Student: How does a binder grip a site where greasy side chains sit among charged and polar ones, spread over a helix, a strand and loops? The target is a sensor domain-containing protein from Streptosporangiaceae: MNRGLWSTLACAALLLAGCTSGGGQYTDGEVHQELVRLRQMLNRSPALPDGFSDKAQPAWKPPFAAGSRACRAILQATSGHAPPRAIMAQAAVTYEGDLLGELAAVGLASYTGGEADWHMRDLGKALDGCASLASGSGTSLPMRDLPLPVLGDGVDGAVARQARGRLNGYPYALNLMLVRSGDTIISIVHTGLSKVDSKRTQQLARSFLK

The starting design is a 67-residue minibinder: MVLVKVYDENNEEHEIEEDELSEILKQDRPSVEDVYARKDGKRSRYHVFEYDGKTFVVEIEVEEEEE

This is the structural model for those sequences.
């Protein structure tokens, strides 16, 4: 209780209250509340599709090099490394599925000042410029559109892609979904060996939309 | 004794012994351990944990952002 709060209360608190709204466009309290919200979104795992572990693992590390700079931006969103800008908070985890090679990499990023809409548009442009998500010897993941139905209430934008190809010479596939809900972008990569069930991908996305 | 600042759901500051916090974080479930906030070109890593029916956040480290 011996913090500077005592000294600021005594002299200047009333006069400075109106002047302290500046800084990074948000307060520490807003950051803390958003961090709690993102953790809760990731820890509500009972809503995951049947066959997924409810034990979150560390953020996904893609087992391949990105195919291009545009592809890296997409992969960074799912691994909790969204580019710096007016981002307020982010979190990322991986959930293991019960099919061989199956996992769900989930990244959440919360933005301020309407920046989520702009970043969603930038990610869409990156997807258009990302012909193969991966590169390397015996490695290629050509990207194609993945038509998915509307995810329900609270979705302000969504884009989905599938990639089917090879990783180090072996079959490898993933579905990718980016969903904007208000100021939050949800990034999902759902992997598998040769084909990934898009119904399970859709169920995964819905788990984080409430 | 080393005291660490933690913040509750109302953004009120509390102090807790580092050893006690370490024990709490070992027991915290579910297992989402790292969340990040960015402000002014820096990325701070936080733990969000539950203790005594309340939710707290604690800053673990500050990281320089990647280009």
């Amino acid at each position: 209780m011996n913090r500077g709060l005592w000294s600021t209360l005594a002299c200047a608190a009333l006069l400075l209250a109106g002047c302290t709204s500046g800084g990074g466009q948000y307060t520490d309290g807003e950051v803390h509340q958003e961090l709690v919200r993102l953790r809760q979104m990731l820890n509500r795992s009972p809503a995951l599709p049947d066959g997924f572990s409810d034990k979150a693992q560390p953020a996904w590390k893609p087992p391949f090099a990105a195919g291009s700079r545009a592809c890296r931006a997409i992969l960074q969103a799912t691994s909790g490394h969204a580019p710096p800008r007016a981002i307020m908070a982010q979190a990322a985890v991986t959930y293991e599925g019960d099919l061989l090679g199956e996992l769900a990499a989930v990244g959440l990023a919360s933005y301020t000042g309407g920046e989520a809409d702009w970043h969603m548009r930038d990610l869409g442009k990156a997807l258009d410029g990302c012909a193969s998500l991966a590169s390397g010897s015996g490695t290629s993941l050509p990207m194609r559109d993945l038509p998915l139905p509307v995810l329900g209430d609270g979705v302000d934008g969504a884009v989905a892609r599938q990639a089917r190809g090879r990783l180090n010479g072996y079959p490898y596939a993933l579905n990718l979904m980016l969903v904007r809900s208000g100021d939050t972008i949800i990034s999902i990569v759902h992997t598998g060996l040769s084909k990934v069930d898009s119904k399970r991908t859709q169920q995964l996305a819905r788990s984080f939309l409430k | 004794m080393v005291l660490v600042k933690v913040y509750d759901e109302n953004n009120e500051e509390h102090e807790i012994e580092e050893d006690e916090l370490s024990e709490i974080l070992k027991q915290d479930r579910p297992s989402v351990e790292d969340v990040y906030a960015r402000k002014d070109g820096k990325r701070s890593r936080y733990h969000v944990f539950e203790y005594d029916g309340k939710t707290f956040v604690v800053e673990i480290e500050v990281e320089e952002e990647e280009e």

Tutor: It has to cover the nonpolar surface while leaving polar groups with partners or water. Every effect on binding we discuss, like every structure, comes from computation rather than experiment.

Student: Does S31L+F49D in the binder favour binding or disfavour it?

Tutor: Disfavours it, by prediction. Loop residue S31 hydrogen-bonds to the backbone of target A56, while F49 grazes target R39. Leucine has no hydroxyl and aspartate replaces a ring with a charge, but this candidate has no reliable pose to show what matters.

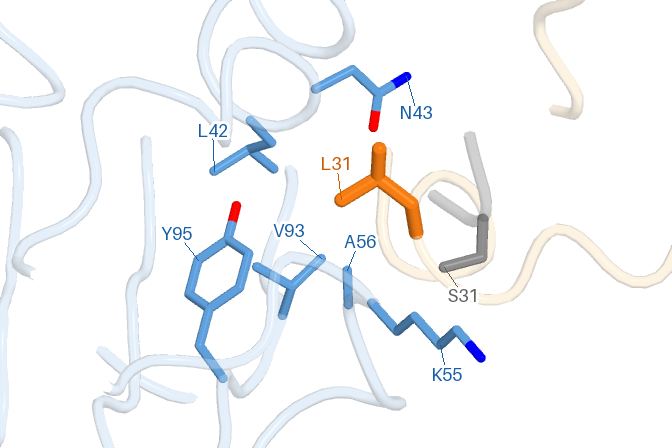
S31L overlaid on the earlier pose near target A56 and V93, with the old side chain gray, the new orange and target residues blue. Throughout, dashed lines are the polar contacts of just the one model drawn; the text goes by what most predictions agree on, which may be fewer bonds.

Student: Will V35Y+V48Q let the binder engage the target more strongly?

Tutor: No, far less strongly in the model. Both strand valines rest against target L35, and V48 also meets target V36 and R39. A bulky ring and a polar amide may fit poorly there, though no trustworthy pose emerges.

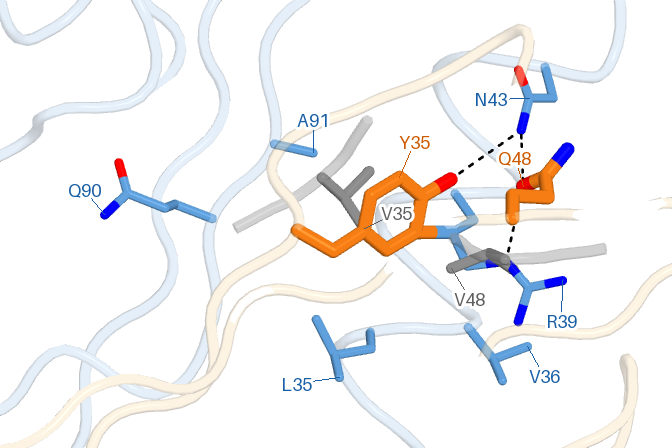
V35Y+V48Q beside target L35, V36 and R39.

Student: What happens to binding if we go with S31T+V35A+E67D?

Tutor: It is predicted to improve, making this the running best. The binder shifts, and A35 on strand 3 meets target L35 and A91. T31 loses serine's hydrogen bond, and D67 only brushes target P84. Alanine may let the strand settle closer, but its effect isn't isolated.

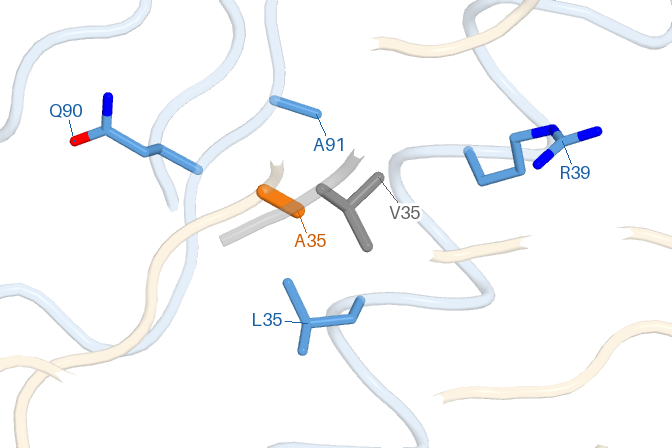
V35A beside target L35 and A91.

Student: Does K26S+D34I+S44Y improve binding, or is it a liability?

Tutor: It's a large predicted liability, with no dependable pose. Binder K26 and S44 have no steady target contact, and D34 merely skims target Q90 to A92, so the contacts don't explain it.

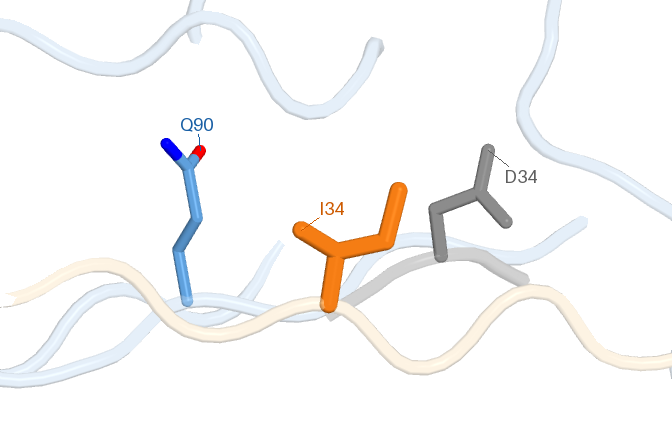
D34I beside target Q90.

Student: Describe the change in predicted affinity resulting from N10F+E33H+A37S.

Tutor: Predicted affinity falls. In a shifted pose, binder H33 gains target L35 and A91, but S37 loses alanine's packing against target V31. Position 10 stays peripheral. A hydroxyl at 37 may suit that nonpolar neighbour poorly.

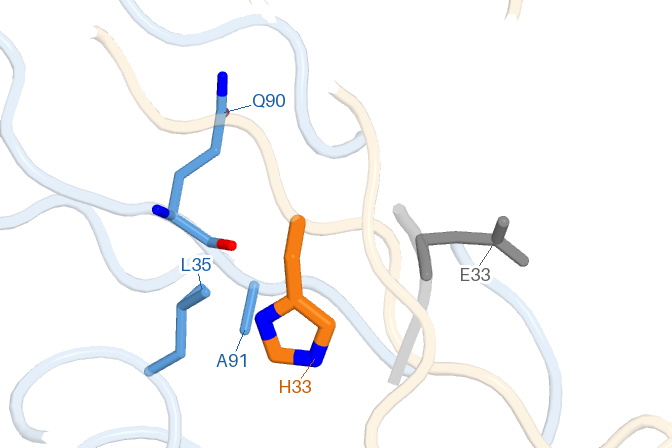
E33H near target L35, Q90 and A91.

Student: Relative to the running best, would V32L+Y36E+Y46R+V48I be expected to raise or lower binding?

Tutor: Lower it sharply, most likely. Binder Y36 lies against target G80 and Q90, Y46 covers target V31, H32 and L35, and both valines touch target R39. Trading aromatic rings for charges plausibly spoils that packing, although the new placement is uncertain.

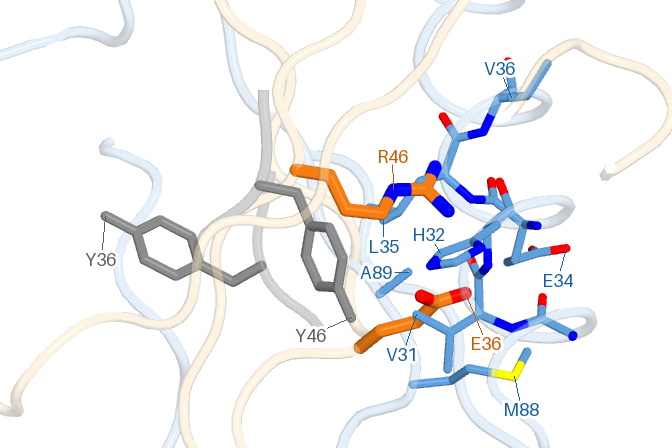
Y36E+Y46R overlaid on the earlier pose near target V31, H32, L35 and M88.

Student: Does A37F+V48K+E50Y favour binding or disfavour it?

Tutor: Strongly disfavours it, computationally, leaving no credible pose. Phenylalanine may crowd the spot where A37 meets target V31. On strand 4, adding lysine and removing glutamate could also make the surroundings of target R39 too positive.

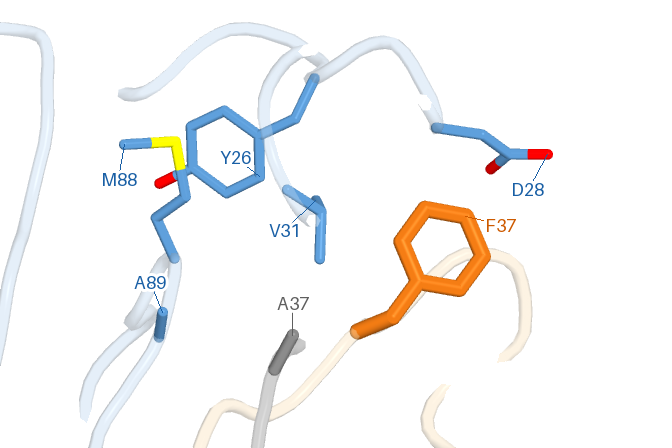
A37F overlaid on the earlier pose near target Y26, V31 and M88.

Student: Will K5R+N11G+T31S+Y36Q let the binder engage more strongly?

Tutor: No, less strongly, as modelled. Glycine gives up N11's hydrogen bond to target H32 and its contact with target G29. Q36 still touches target Q90 but loses the backbone pairing. Either loss could matter, while positions 5 and 31 make no steady contact before or after.

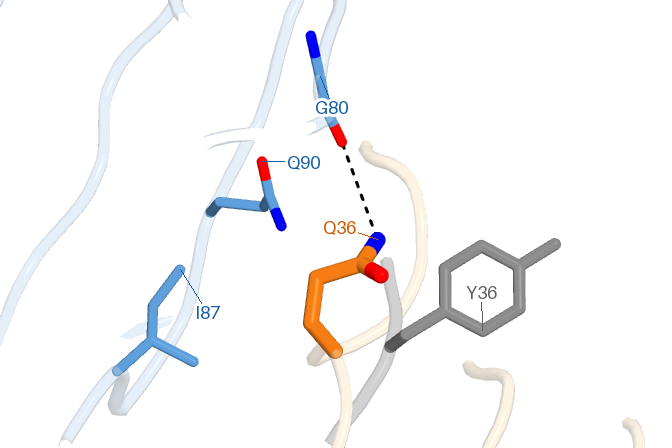
Y36Q near target G80, I87 and Q90.

Student: What happens to binding with Y7W+E33I?

Tutor: It improves in the prediction, and this candidate becomes the running best. W7 lies against target H32, as tyrosine does. On strand 3, E33 has no steady partner, whereas I33 reaches target R39 and L42. Isoleucine plausibly suits leucine and arginine's hydrocarbon stem, though tryptophan may contribute too. Binder D28 also switches its salt bridge from target R39 to K55.

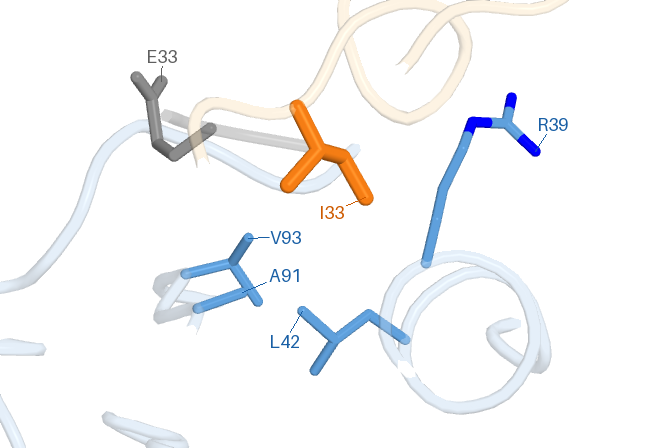
E33I near target R39, L42 and V93.

Student: Does V4I+Y36I improve binding, or is it a liability?

Tutor: It's a major liability in the model. Position 4 stays off the interface. I36 keeps the backbone hydrogen bond to target Q90 but loses tyrosine's packing there, and binder R38 loses its bond to target P84. Those losses may loosen strand 3.

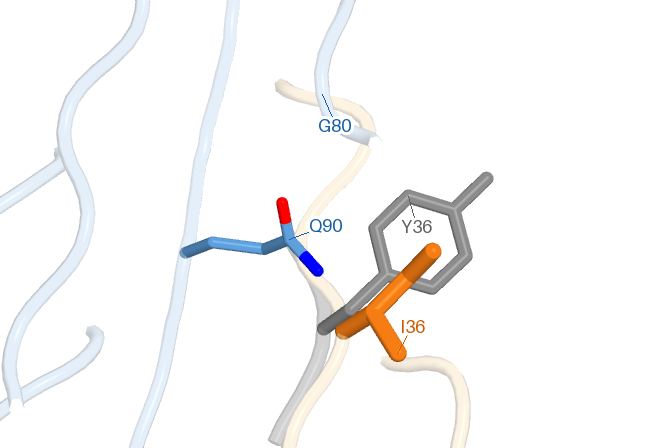
Y36I beside target G80 and Q90.

Student: How does predicted affinity change with R43G+V57A?

Tutor: It falls steeply, and no convincing pose remains. V57 on strand 5 touches target H32, which alanine may not reach. R43 hardly meets the target, but glycine's flexibility could destabilise strand 4.

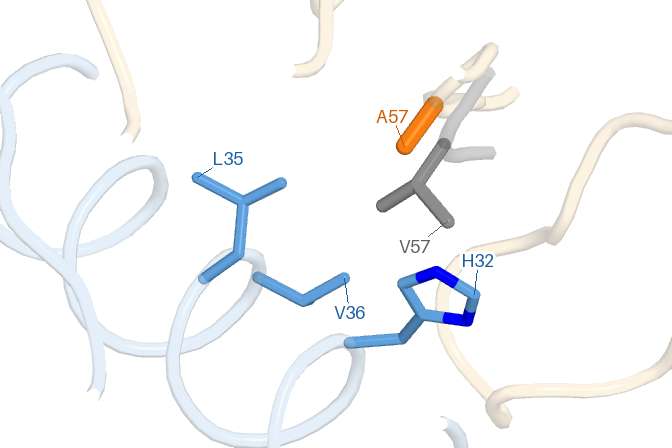
V57A near target H32, L35 and V36.

Student: Would N11F+E20K+T31E+I33D be expected to raise or lower binding?

Tutor: Lower it greatly, most likely. The binder shifts, and D33 sits by target P58 and A59 instead of R39 and L42. Position 31 loses its backbone bond to target R39, F11 touches target H32 without asparagine's hydrogen bond, and position 20 stays clear. A charge at 33 probably suits isoleucine's patch badly.

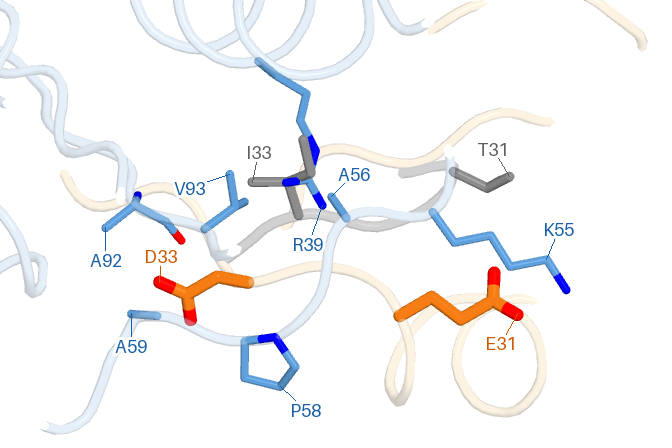
I33D+T31E near target R39, A56, P58 and A59.

Student: Does D28N+R29K+T31S+R43M favour binding or disfavour it?

Tutor: Disfavours it, by prediction. Neutral N28 loses the salt bridge to target K55, and K29 loses arginine's contacts with target A56 and Q57. S31 retains the backbone bond. M43 gains target P83 and I87 in a shifted pose, apparently without offsetting the losses.

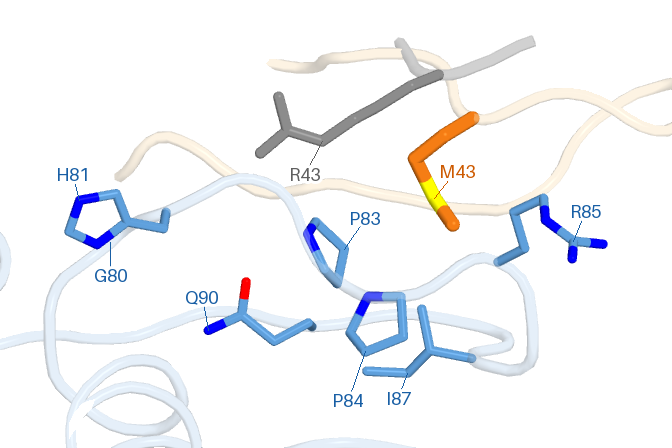
R43M near target P83 and I87.

Student: Will W7T+R38L+K39Q let the binder engage more strongly?

Tutor: No, much less strongly, as computed. Binder R38 hydrogen-bonds with target Y26, P84 and M88, and K39 forms a salt bridge with target D28. All these bonds vanish as the pose moves, while T7 still touches target H32. The long, positive side chains probably help anchor strand 3.

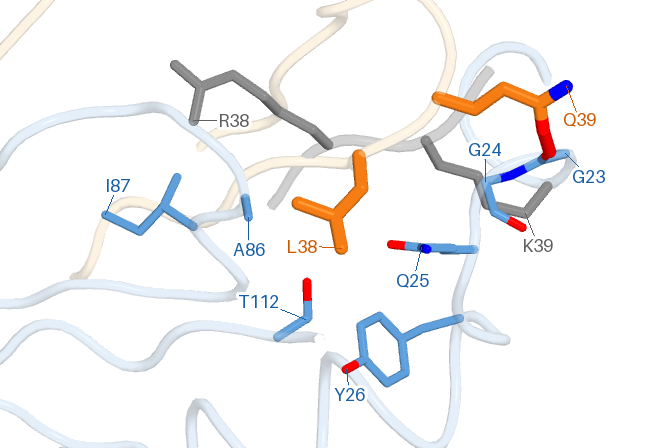
R38L+K39Q near target Q25, Y26 and A86.

Student: What happens to binding if we go with I16R+D28S+A35L?

Tutor: Predicted binding gets much weaker. S28 loses the salt bridge to target K55, and R16 makes no steady contact. The new leucine touches target L35 and A91, but the binder shifts and its Y46 leaves target H32. Extra bulk at 35 may act as a wedge.

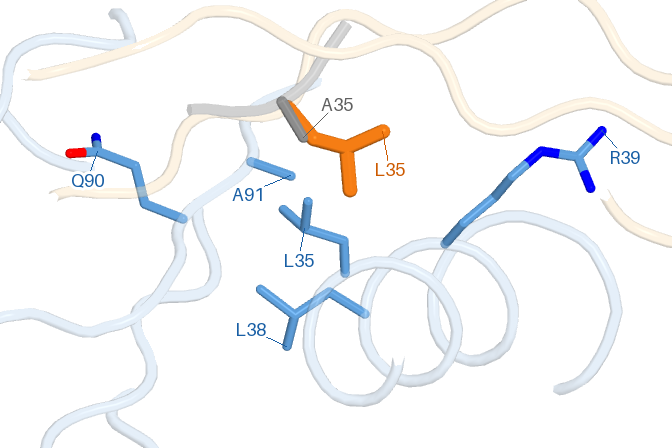
A35L near target L35, L38 and A91.

Student: Does V4I+R29D+P30V+Y36I improve binding, or is it a liability?

Tutor: It improves predicted binding and becomes the running best. I36 keeps its pairing with target Q90 and now meets target A82, while A35 settles against target A91. I4, D29 and V30 have no steady contacts, so the loop gives up its hold through R29 and P30. Since V4I+Y36I alone fares far worse, the loop pair makes the difference here, perhaps by letting strand 3 seat differently.

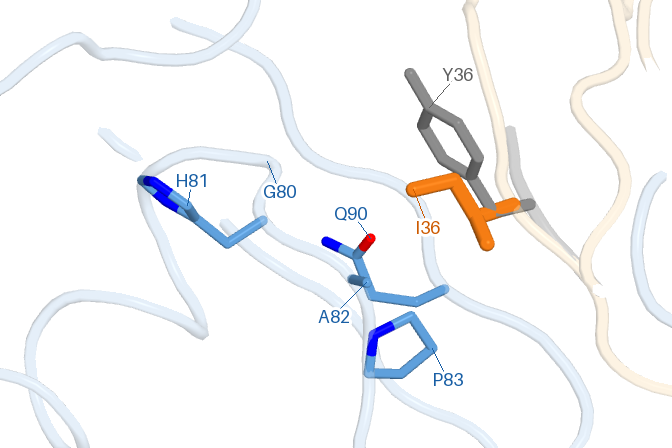
Y36I near target G80, A82 and Q90.

Student: Which design is best overall?

Tutor: That candidate, predicted to bind far better than the start. It carries V4I+Y7W+R29D+P30V+S31T+E33I+V35A+Y36I+E67D: MVLIKVWDENNEEHEIEEDELSEILKQDDVTVIDAIARKDGKRSRYHVFEYDGKTFVVEIEVEEEED

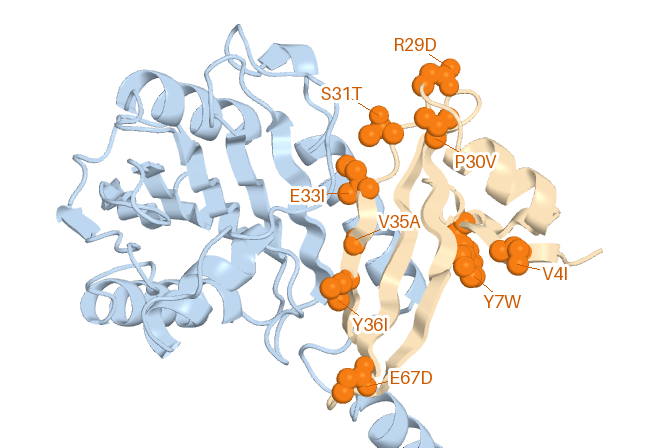
The final complex, with the target pale blue, the binder pale orange and side chains that differ from the start as orange spheres.

Student: So what does this target want from a binder?

Tutor: The predictions favour a strand whose backbone pairs with target Q90 and M88 through positions 36 and 38. Along it, they prefer hydrophobic I33 against target R39, L42 and V93, small alanines at 35 and 37, and positive R38 and K39 for the target's P83–P84 backbone and D28. Tyrosine or isoleucine can serve at 36, with isoleucine favoured only alongside the altered loop.

On the target helix, they favour aromatics at binder positions 7 and 46, hydrogen-bonding N11 and nonpolar V57 around target H32, plus V48 against target L35 and R39. They argue against bulk at 35 or 37, charge at 33, polar side chains at 48, and removing the positive pair at 38 and 39. Because the replacements come in groups, each single-position preference remains an inference.